Side-chain replacements in a minibinder against an ArsR family regulator

Target, an ArsR family transcriptional regulator from Methanomicrobiaceae: MQIYKYFVVQGRIKLLKALADETRIKIVQCLMDGERCACAIVPAVGKAQPTVSRHLRILEEAGVLESRRAGVNIWYKIRSKQTIQIMEILGIQKIETEVTCEECEHDK

Starting binder: DSSEDELTLSEAIKILKAAAEEFEEMEEDFFEQFEDTDENNEEEAEKIADKMFEAFLEALKAAKEALAKS

Co-folded model of the target and the binder:
Amino acid sequence: MQIYKYFVVQGRIKLLKALADETRIKIVQCLMDGERCACAIVPAVGKAQPTVSRHLRILEEAGVLESRRAGVNIWYKIRSKQTIQIMEILGIQKIETEVTCEECEHDK
Amino acid sequence: DSSEDELTLSEAIKILKAAAEEFEEMEEDFFEQFEDTDENNEEEAEKIADKMFEAFLEALKAAKEALAKS
Repeated sequence: MQIYKYFVVQGRIKLLKALADETRIKIVQCLMDGERCACAIVPAVGKAQPTVSRHLRILEEAGVLESRRAGVNIWYKIRSKQTIQIMEILGIQKIETEVTCEECEHDK
Repeated sequence: DSSEDELTLSEAIKILKAAAEEFEEMEEDFFEQFEDTDENNEEEAEKIADKMFEAFLEALKAAKEALAKS
């Protein structure tokens, strides 16, 4: 059961499939200027919290995002340089938003 | 610099979906190309995957440019 080259290439495919979604692209756009906590991401994307949480998990599992825990809050940032390269090539620009979460900002 | 040169989000997603399917097809070509290689060689497998991804990025750039001309 040794298919290491298969797993590496499948990782790239999983990343591409994770980015092929409108909500997930919006999440990435919100994170292109730095990390944000989950509670700030939800309103910036404009979807229900369970929906955004599911998409965040998909993006993290695909290697697009990584998370860190700070107290009771979870912070996300873009992990893969491949994600940034794709966004730049497609001309997909960051979303600048003033949406913040005061509770998360205290725990940074 | 102009918003008129940007892809719509819908167009970008269509390109990504098509690109993911094409990348999946390239995987079989890569496996055929490496039938005689040491399949346990982590470094060689990763270098090949990186080269495959670079080729994908070039194709993605070409697809975006082609759509902008249409």

All structures and binding changes described here were computational predictions, not experimental observations.

Step 1. The binder's second helix received glycine in place of Ala45, which touched target Tyr4 and Lys5, and leucine in place of Phe53, which touched target Arg12, Gln82 and Ile86. With both installed, the binder was predicted to be inferior. Gly45 made no lasting contact, and Leu53 only grazed target Arg12 and Gln82. Either smaller side chain may have left a gap.

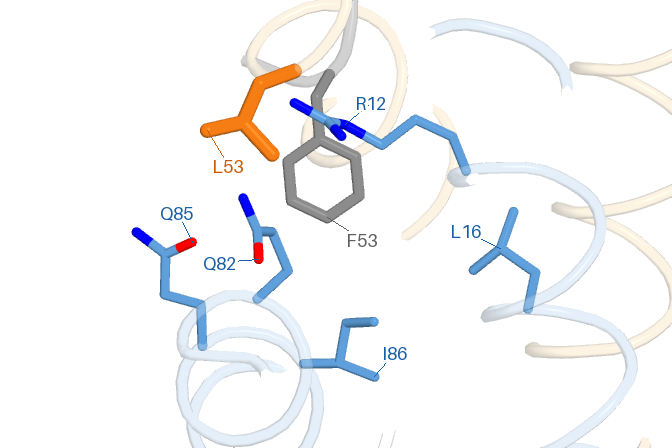
Leucine (orange) in place of binder Phe53 (gray), with target Arg12, Gln82 and Ile86 in blue. Throughout, dashed lines are the polar contacts of just the one model drawn; the text goes by what most predictions agree on, which may be fewer bonds.

Step 2. The binder received leucine in place of first-helix Ile13, which lay against target Ala20, Asp21 and Glu22, and tryptophan in place of Phe53, beside target Arg12, Gln82 and Ile86. Against the running best, the predicted advantage went to the variant, which was carried forward. Leu13 kept the same partners, while Trp53 added target Leu16 and a hydrogen bond to target Gln85. The larger ring plausibly filled the site better, although neither replacement was tested alone.

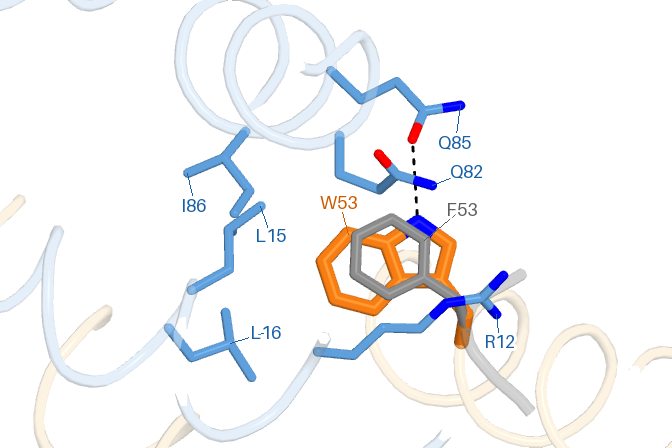
Tryptophan in place of Phe53, with target Arg12, Leu16, Gln82, Gln85 and Ile86.

Step 3. Methionine went in place of both binder Leu16 (first helix, against target Leu19, Ala20 and Ile86) and Leu57 (second helix, against target Gln85 and Ile89). Versus the running best, the variant was predicted to bind worse. Both methionines kept those partners, and Met16 also reached target Leu90. Ordering these more flexible side chains may have carried a cost.

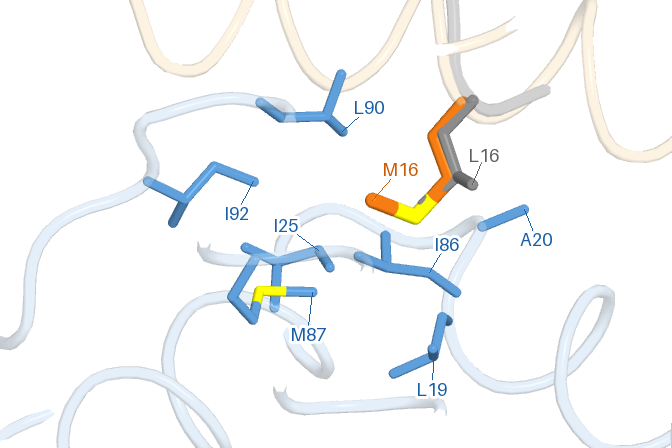
Methionine in place of Leu16, with target Leu19, Ala20, Ile86 and Leu90.

Step 4. The binder received arginine in place of first-helix Phe30, which touched target Lys5 and Val9, and aspartate in place of loop residue Glu39, which touched target Met1. For this variant, predicted affinity stayed about level, and the running best was retained. Neither new residue held a contact, suggesting that the old ones contributed little.

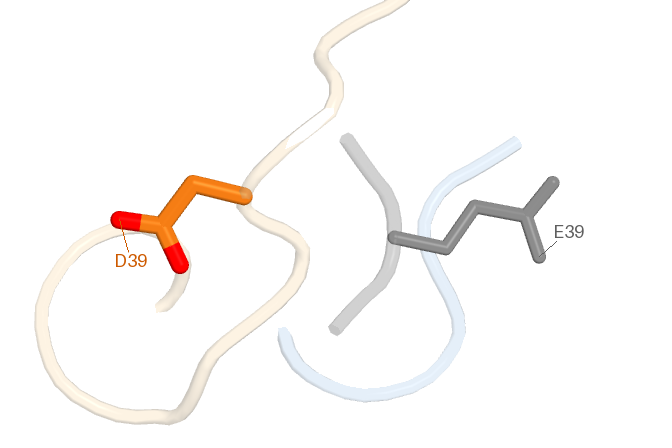
Aspartate in place of Glu39, with the old binder overlaid on the new pose and no target residue near enough to draw.

Step 5. Tyrosine went in place of the binder's first-helix Phe23, which rested against target Arg12, Ile13 and Leu16. Once it was introduced, the modelled binder became neither tighter nor weaker, and the replacement was not kept. Tyr23 retained those partners and added target Val9. The ring apparently did the same work with or without a hydroxyl.

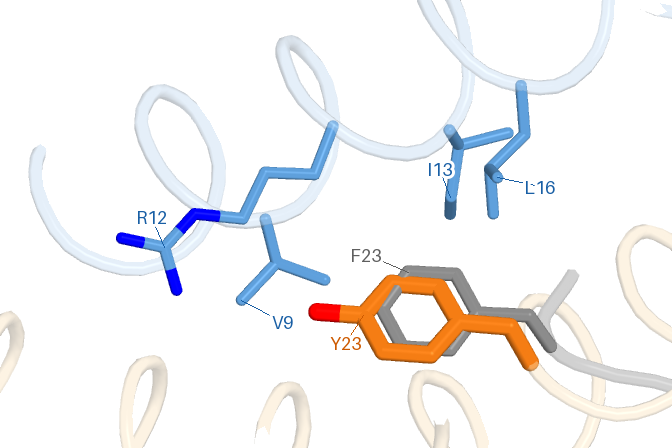
Tyrosine in place of Phe23, with target Val9, Arg12, Ile13 and Leu16.

Step 6. The binder received methionine in place of first-helix Lys17, beside target Ala20, and histidine in place of second-helix Phe56, against target Leu16 and Ile86. With these installed, the predicted result was an inferior binder. Met17 still touched target Ala20, but His56 held no contact. A smaller, polar ring probably suited that hydrophobic patch poorly.

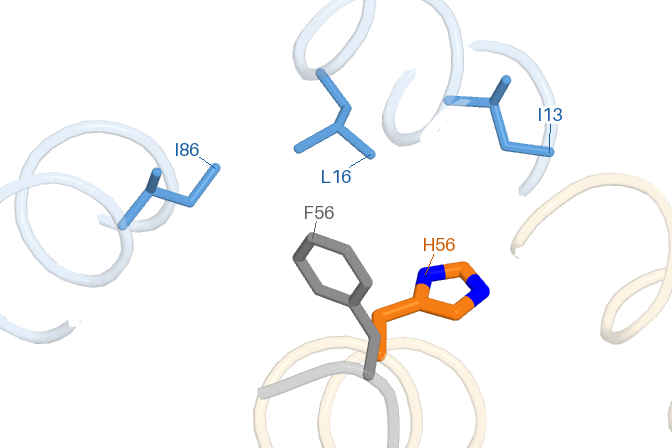
Histidine in place of Phe56, with target Ile13, Leu16 and Ile86.

Step 7. Methionine went in place of binder loop residue Leu7 and phenylalanine in place of second-helix Lys61, which had only brushed target Leu90 and Ile89, respectively. The computed comparison with the running best was a tie, and neither was kept. Both contacts became firmer, but may have been too peripheral to matter.

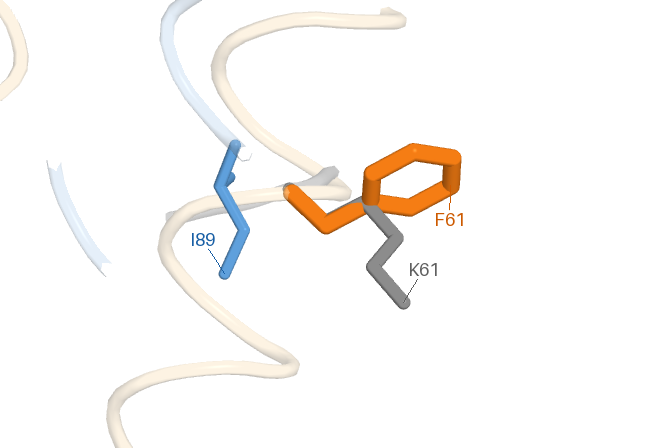
Phenylalanine in place of Lys61, with target Ile89.

Step 8. The binder's first helix received phenylalanine in place of Ala20, which touched target Leu16, and tyrosine in place of Phe23, against target Arg12, Ile13 and Leu16. Versus the running best, which stayed unchanged, the variant was predicted to bind about equally well. Tyr23 kept its partners, and Phe20 spread over target Ile13, Leu16 and Lys17. Binder Glu24 lost its salt bridge to target Lys17, perhaps offsetting the added packing.

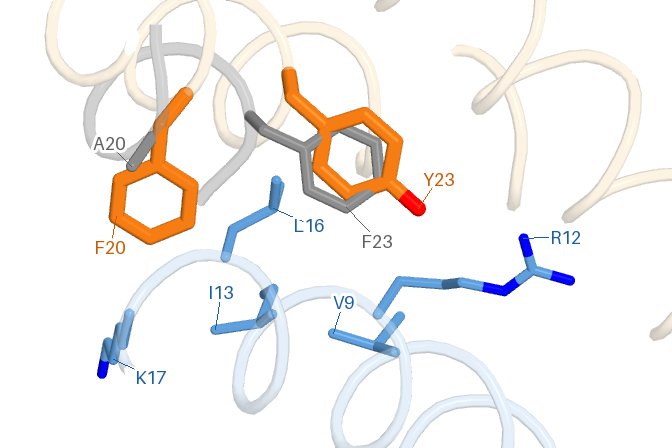
Phenylalanine in place of Ala20 and tyrosine in place of Phe23, with target Arg12, Ile13, Leu16 and Lys17.

Step 9. The binder received glutamate in place of loop residue Asn40, which grazed target Met1, and arginine in place of second-helix Glu42, against target Tyr4. Predicted affinity stayed level, and the pair was dropped. Glu40 held no contact, while Arg42 still met target Tyr4, suggesting that charge mattered little there.

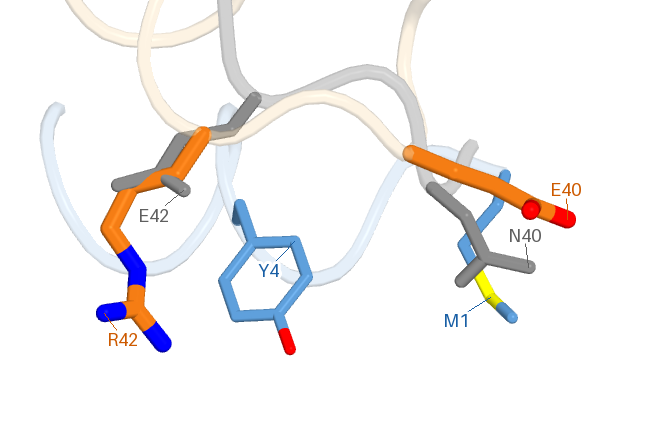
Glutamate in place of Asn40 and arginine in place of Glu42, with target Met1 and Tyr4.

Step 10. Glycine went in place of binder Glu39, beside target Met1, and leucine in place of second-helix Ala49, which touched target Val8 and hydrogen-bonded through its backbone to target Arg12. The binder became neither tighter nor weaker in the prediction, and the pair was dropped. Gly39 grazed target Gln2. Leu49 added target Val9 but lost the hydrogen bond, possibly an even trade.

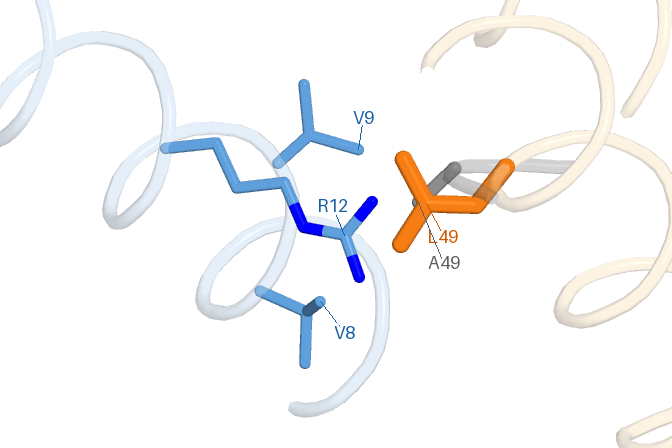
Leucine in place of Ala49, with target Val8, Val9 and Arg12.

Step 11. The binder received isoleucine in place of Ala45, against target Tyr4 and Lys5, and phenylalanine in place of Leu57, against target Gln85 and Ile89. With both installed, it was predicted to be superior and became the running best. Ile45 touched only target Tyr4, whereas Phe57 spanned target Gln82, Gln85, Ile86 and Ile89. Broader coverage of that helix was a plausible cause, though Ile45 may have contributed.

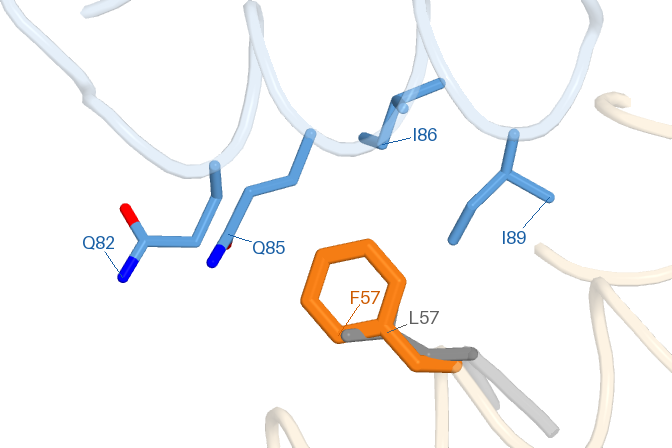
Phenylalanine in place of Leu57, with target Gln82, Gln85, Ile86 and Ile89.

Step 12. Isoleucine went in place of binder Leu7, which now rested against target Leu90. The predicted advantage lay with the running best. Ile7 scarcely reached target Leu90, and binder Leu9 shifted from target Glu22 and Ile25 to Ile92. Branching next to the backbone, which leucine and methionine both lack, may have disturbed the loop.

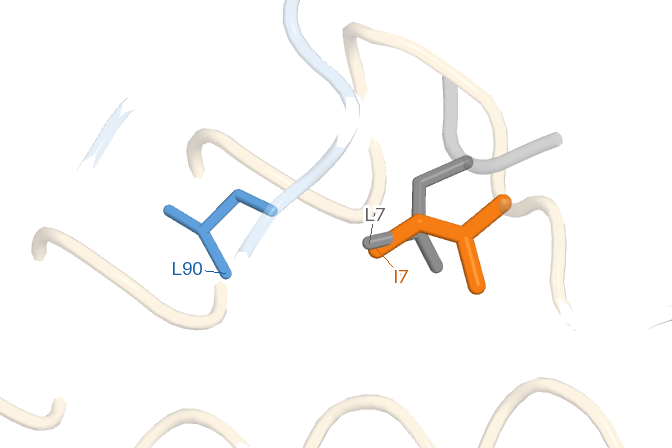
Isoleucine in place of Leu7, with target Leu90.

Step 13. Lysine went in place of the binder's first-helix Ala12, which touched target Leu90 and Ile92. Versus the running best, the variant was predicted to bind better and was carried forward. Lys12 kept both contacts and hydrogen-bonded to the backbone of target Leu90 and Gly91. Its charged amine probably satisfied carbonyls exposed where the target helix ended.

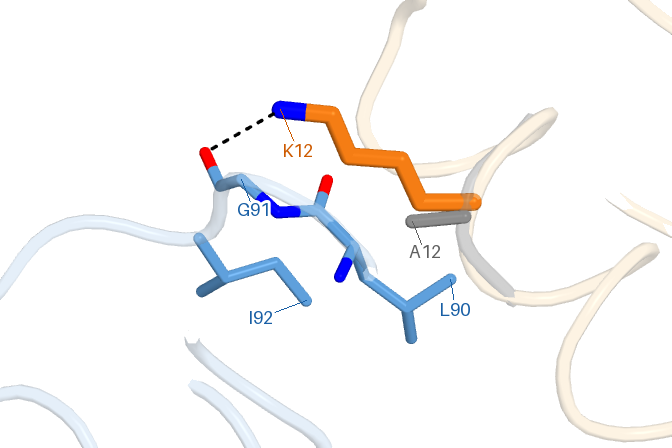
Lysine in place of Ala12, with target Leu90, Gly91 and Ile92.

Step 14. The binder received methionine in place of Lys12, which bonded to the target's Leu90 and Gly91 backbone, and tryptophan in place of Glu39, now beside target Tyr4. Predicted affinity fell sharply. Met12 touched target Leu90 and Ile92 but could not donate those hydrogen bonds, a likely cost. Trp39 met target Tyr4 and Lys5, and binder Glu27 lost its hydrogen bond to target Gln10, so the cause may have been shared.

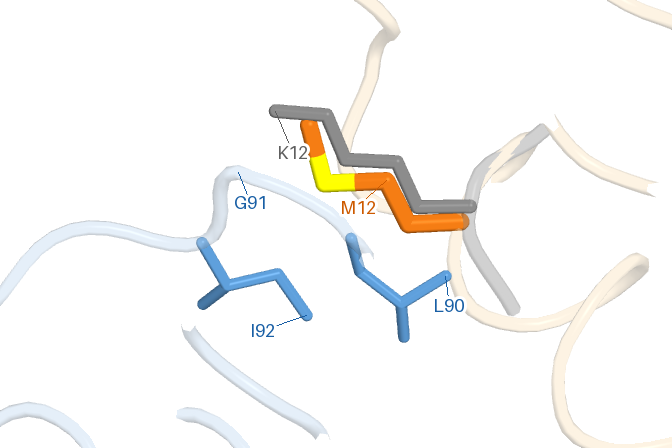
Methionine in place of Lys12, with target Leu90, Gly91 and Ile92.

Step 15. Glycine went in place of binder loop residue Asp38, which only brushed target Tyr4. Once it was introduced, the modelled binder became much weaker. Gly38 held no contact, and binder Phe34 and Thr37 both lost hold of target Tyr4. Aspartate may therefore have shaped the loop that positioned them.

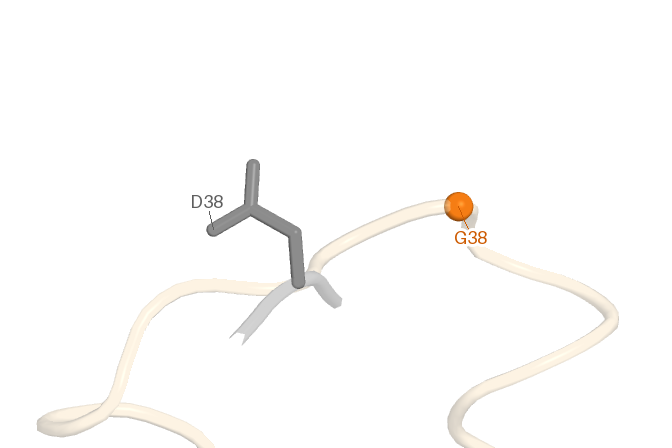
Glycine in place of Asp38, with the old binder overlaid on the new pose and no target residue near enough to draw.

Step 16. Aspartate went in place of Glu4, which lay in the binder's N-terminal loop without a lasting target contact. The predicted result was an equivalent binder, which was not kept. Asp4 preserved the charge and likewise stayed clear of the target.

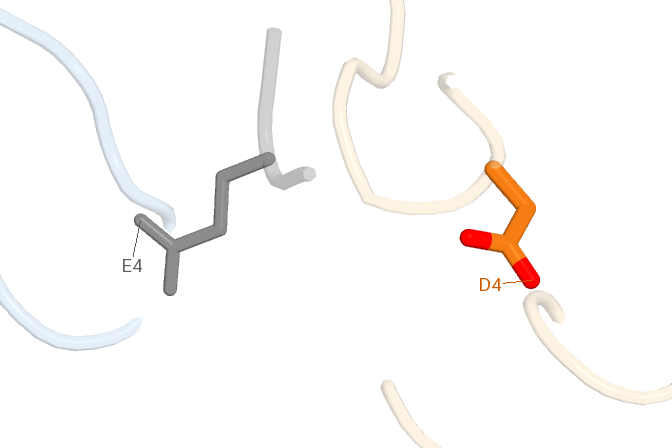
Aspartate in place of Glu4, with the old binder overlaid on the new pose and no target residue near enough to draw.

Step 17. The binder received tyrosine in place of Asp38, which grazed target Tyr4, and serine in place of Phe57, which covered target Gln82, Gln85, Ile86 and Ile89. The computed advantage went to the running best. Tyr38 merely brushed target Gln2, Ser57 barely reached target Ile89, and binder Phe34 left target Tyr4 and Lys5. Lost aromatic packing, a disturbed loop, or both could have been responsible.

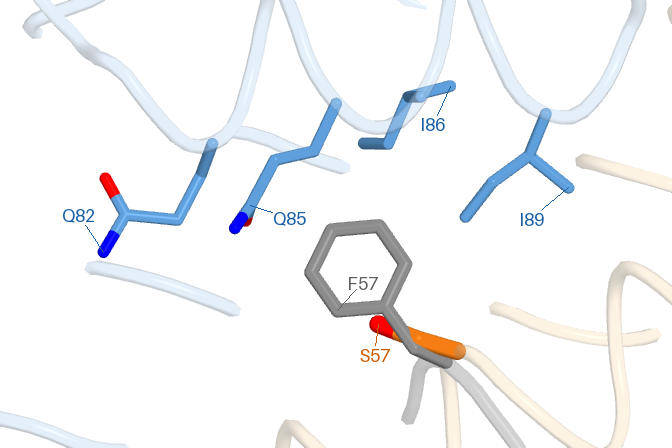
Serine in place of Phe57, with target Gln82, Gln85, Ile86 and Ile89.

Step 18. The binder received arginine in place of Lys12, bonded to the target's Leu90 and Gly91 backbone, and alanine in place of first-helix Phe34, against target Tyr4, Lys5 and Val8. Versus the running best, the variant was predicted to bind far worse. Arg12 kept the bond to target Leu90 but not to Gly91. Ala34 met only target Lys5, and binder Thr37 lost its backbone hydrogen bond to target Tyr4. Both ends of the interface probably suffered.

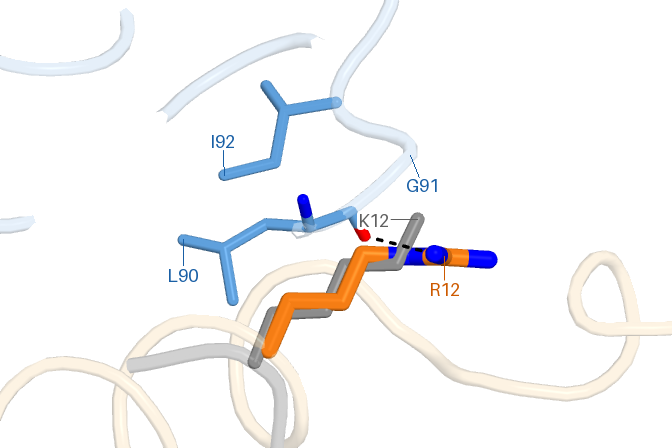
Arginine in place of Lys12, with target Leu90, Gly91 and Ile92.

The best design overall came from step 13 and carried Lys12, Leu13, Ile45, Trp53 and Phe57. Its modelled interface was confident, and it was predicted to bind far better than the starting binder.

Final binder: DSSEDELTLSEKLKILKAAAEEFEEMEEDFFEQFEDTDENNEEEIEKIADKMWEAFFEALKAAKEALAKS

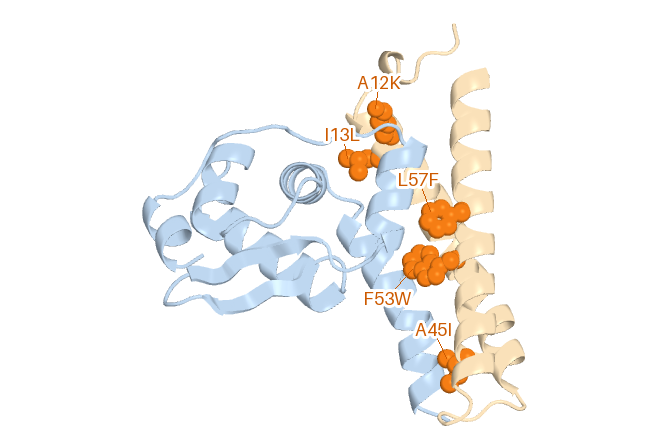
The final complex, with the target pale blue, the binder pale orange and the side chains that differ from the start as orange spheres.

The predictions favored large aromatic side chains on the binder's second helix: tryptophan at 53 against target Arg12, Leu16 and Gln82, and phenylalanine at 56 and 57 around target Ile86. This evidence came from paired replacements. The clearest single gain was lysine at binder position 12, bonding to the target's Leu90 and Gly91 backbone. They also favored keeping binder Leu7 and Asp38 and, less certainly, Leu16 and Phe34, while position 23 accepted phenylalanine or tyrosine. Changes to avoid included glycine at 38, isoleucine at 7 and, on paired evidence, smaller or polar residues at the aromatic positions 34, 53, 56 and 57. Added bulk at binder positions 20, 49 and 61 brought no predicted benefit in the combinations tried.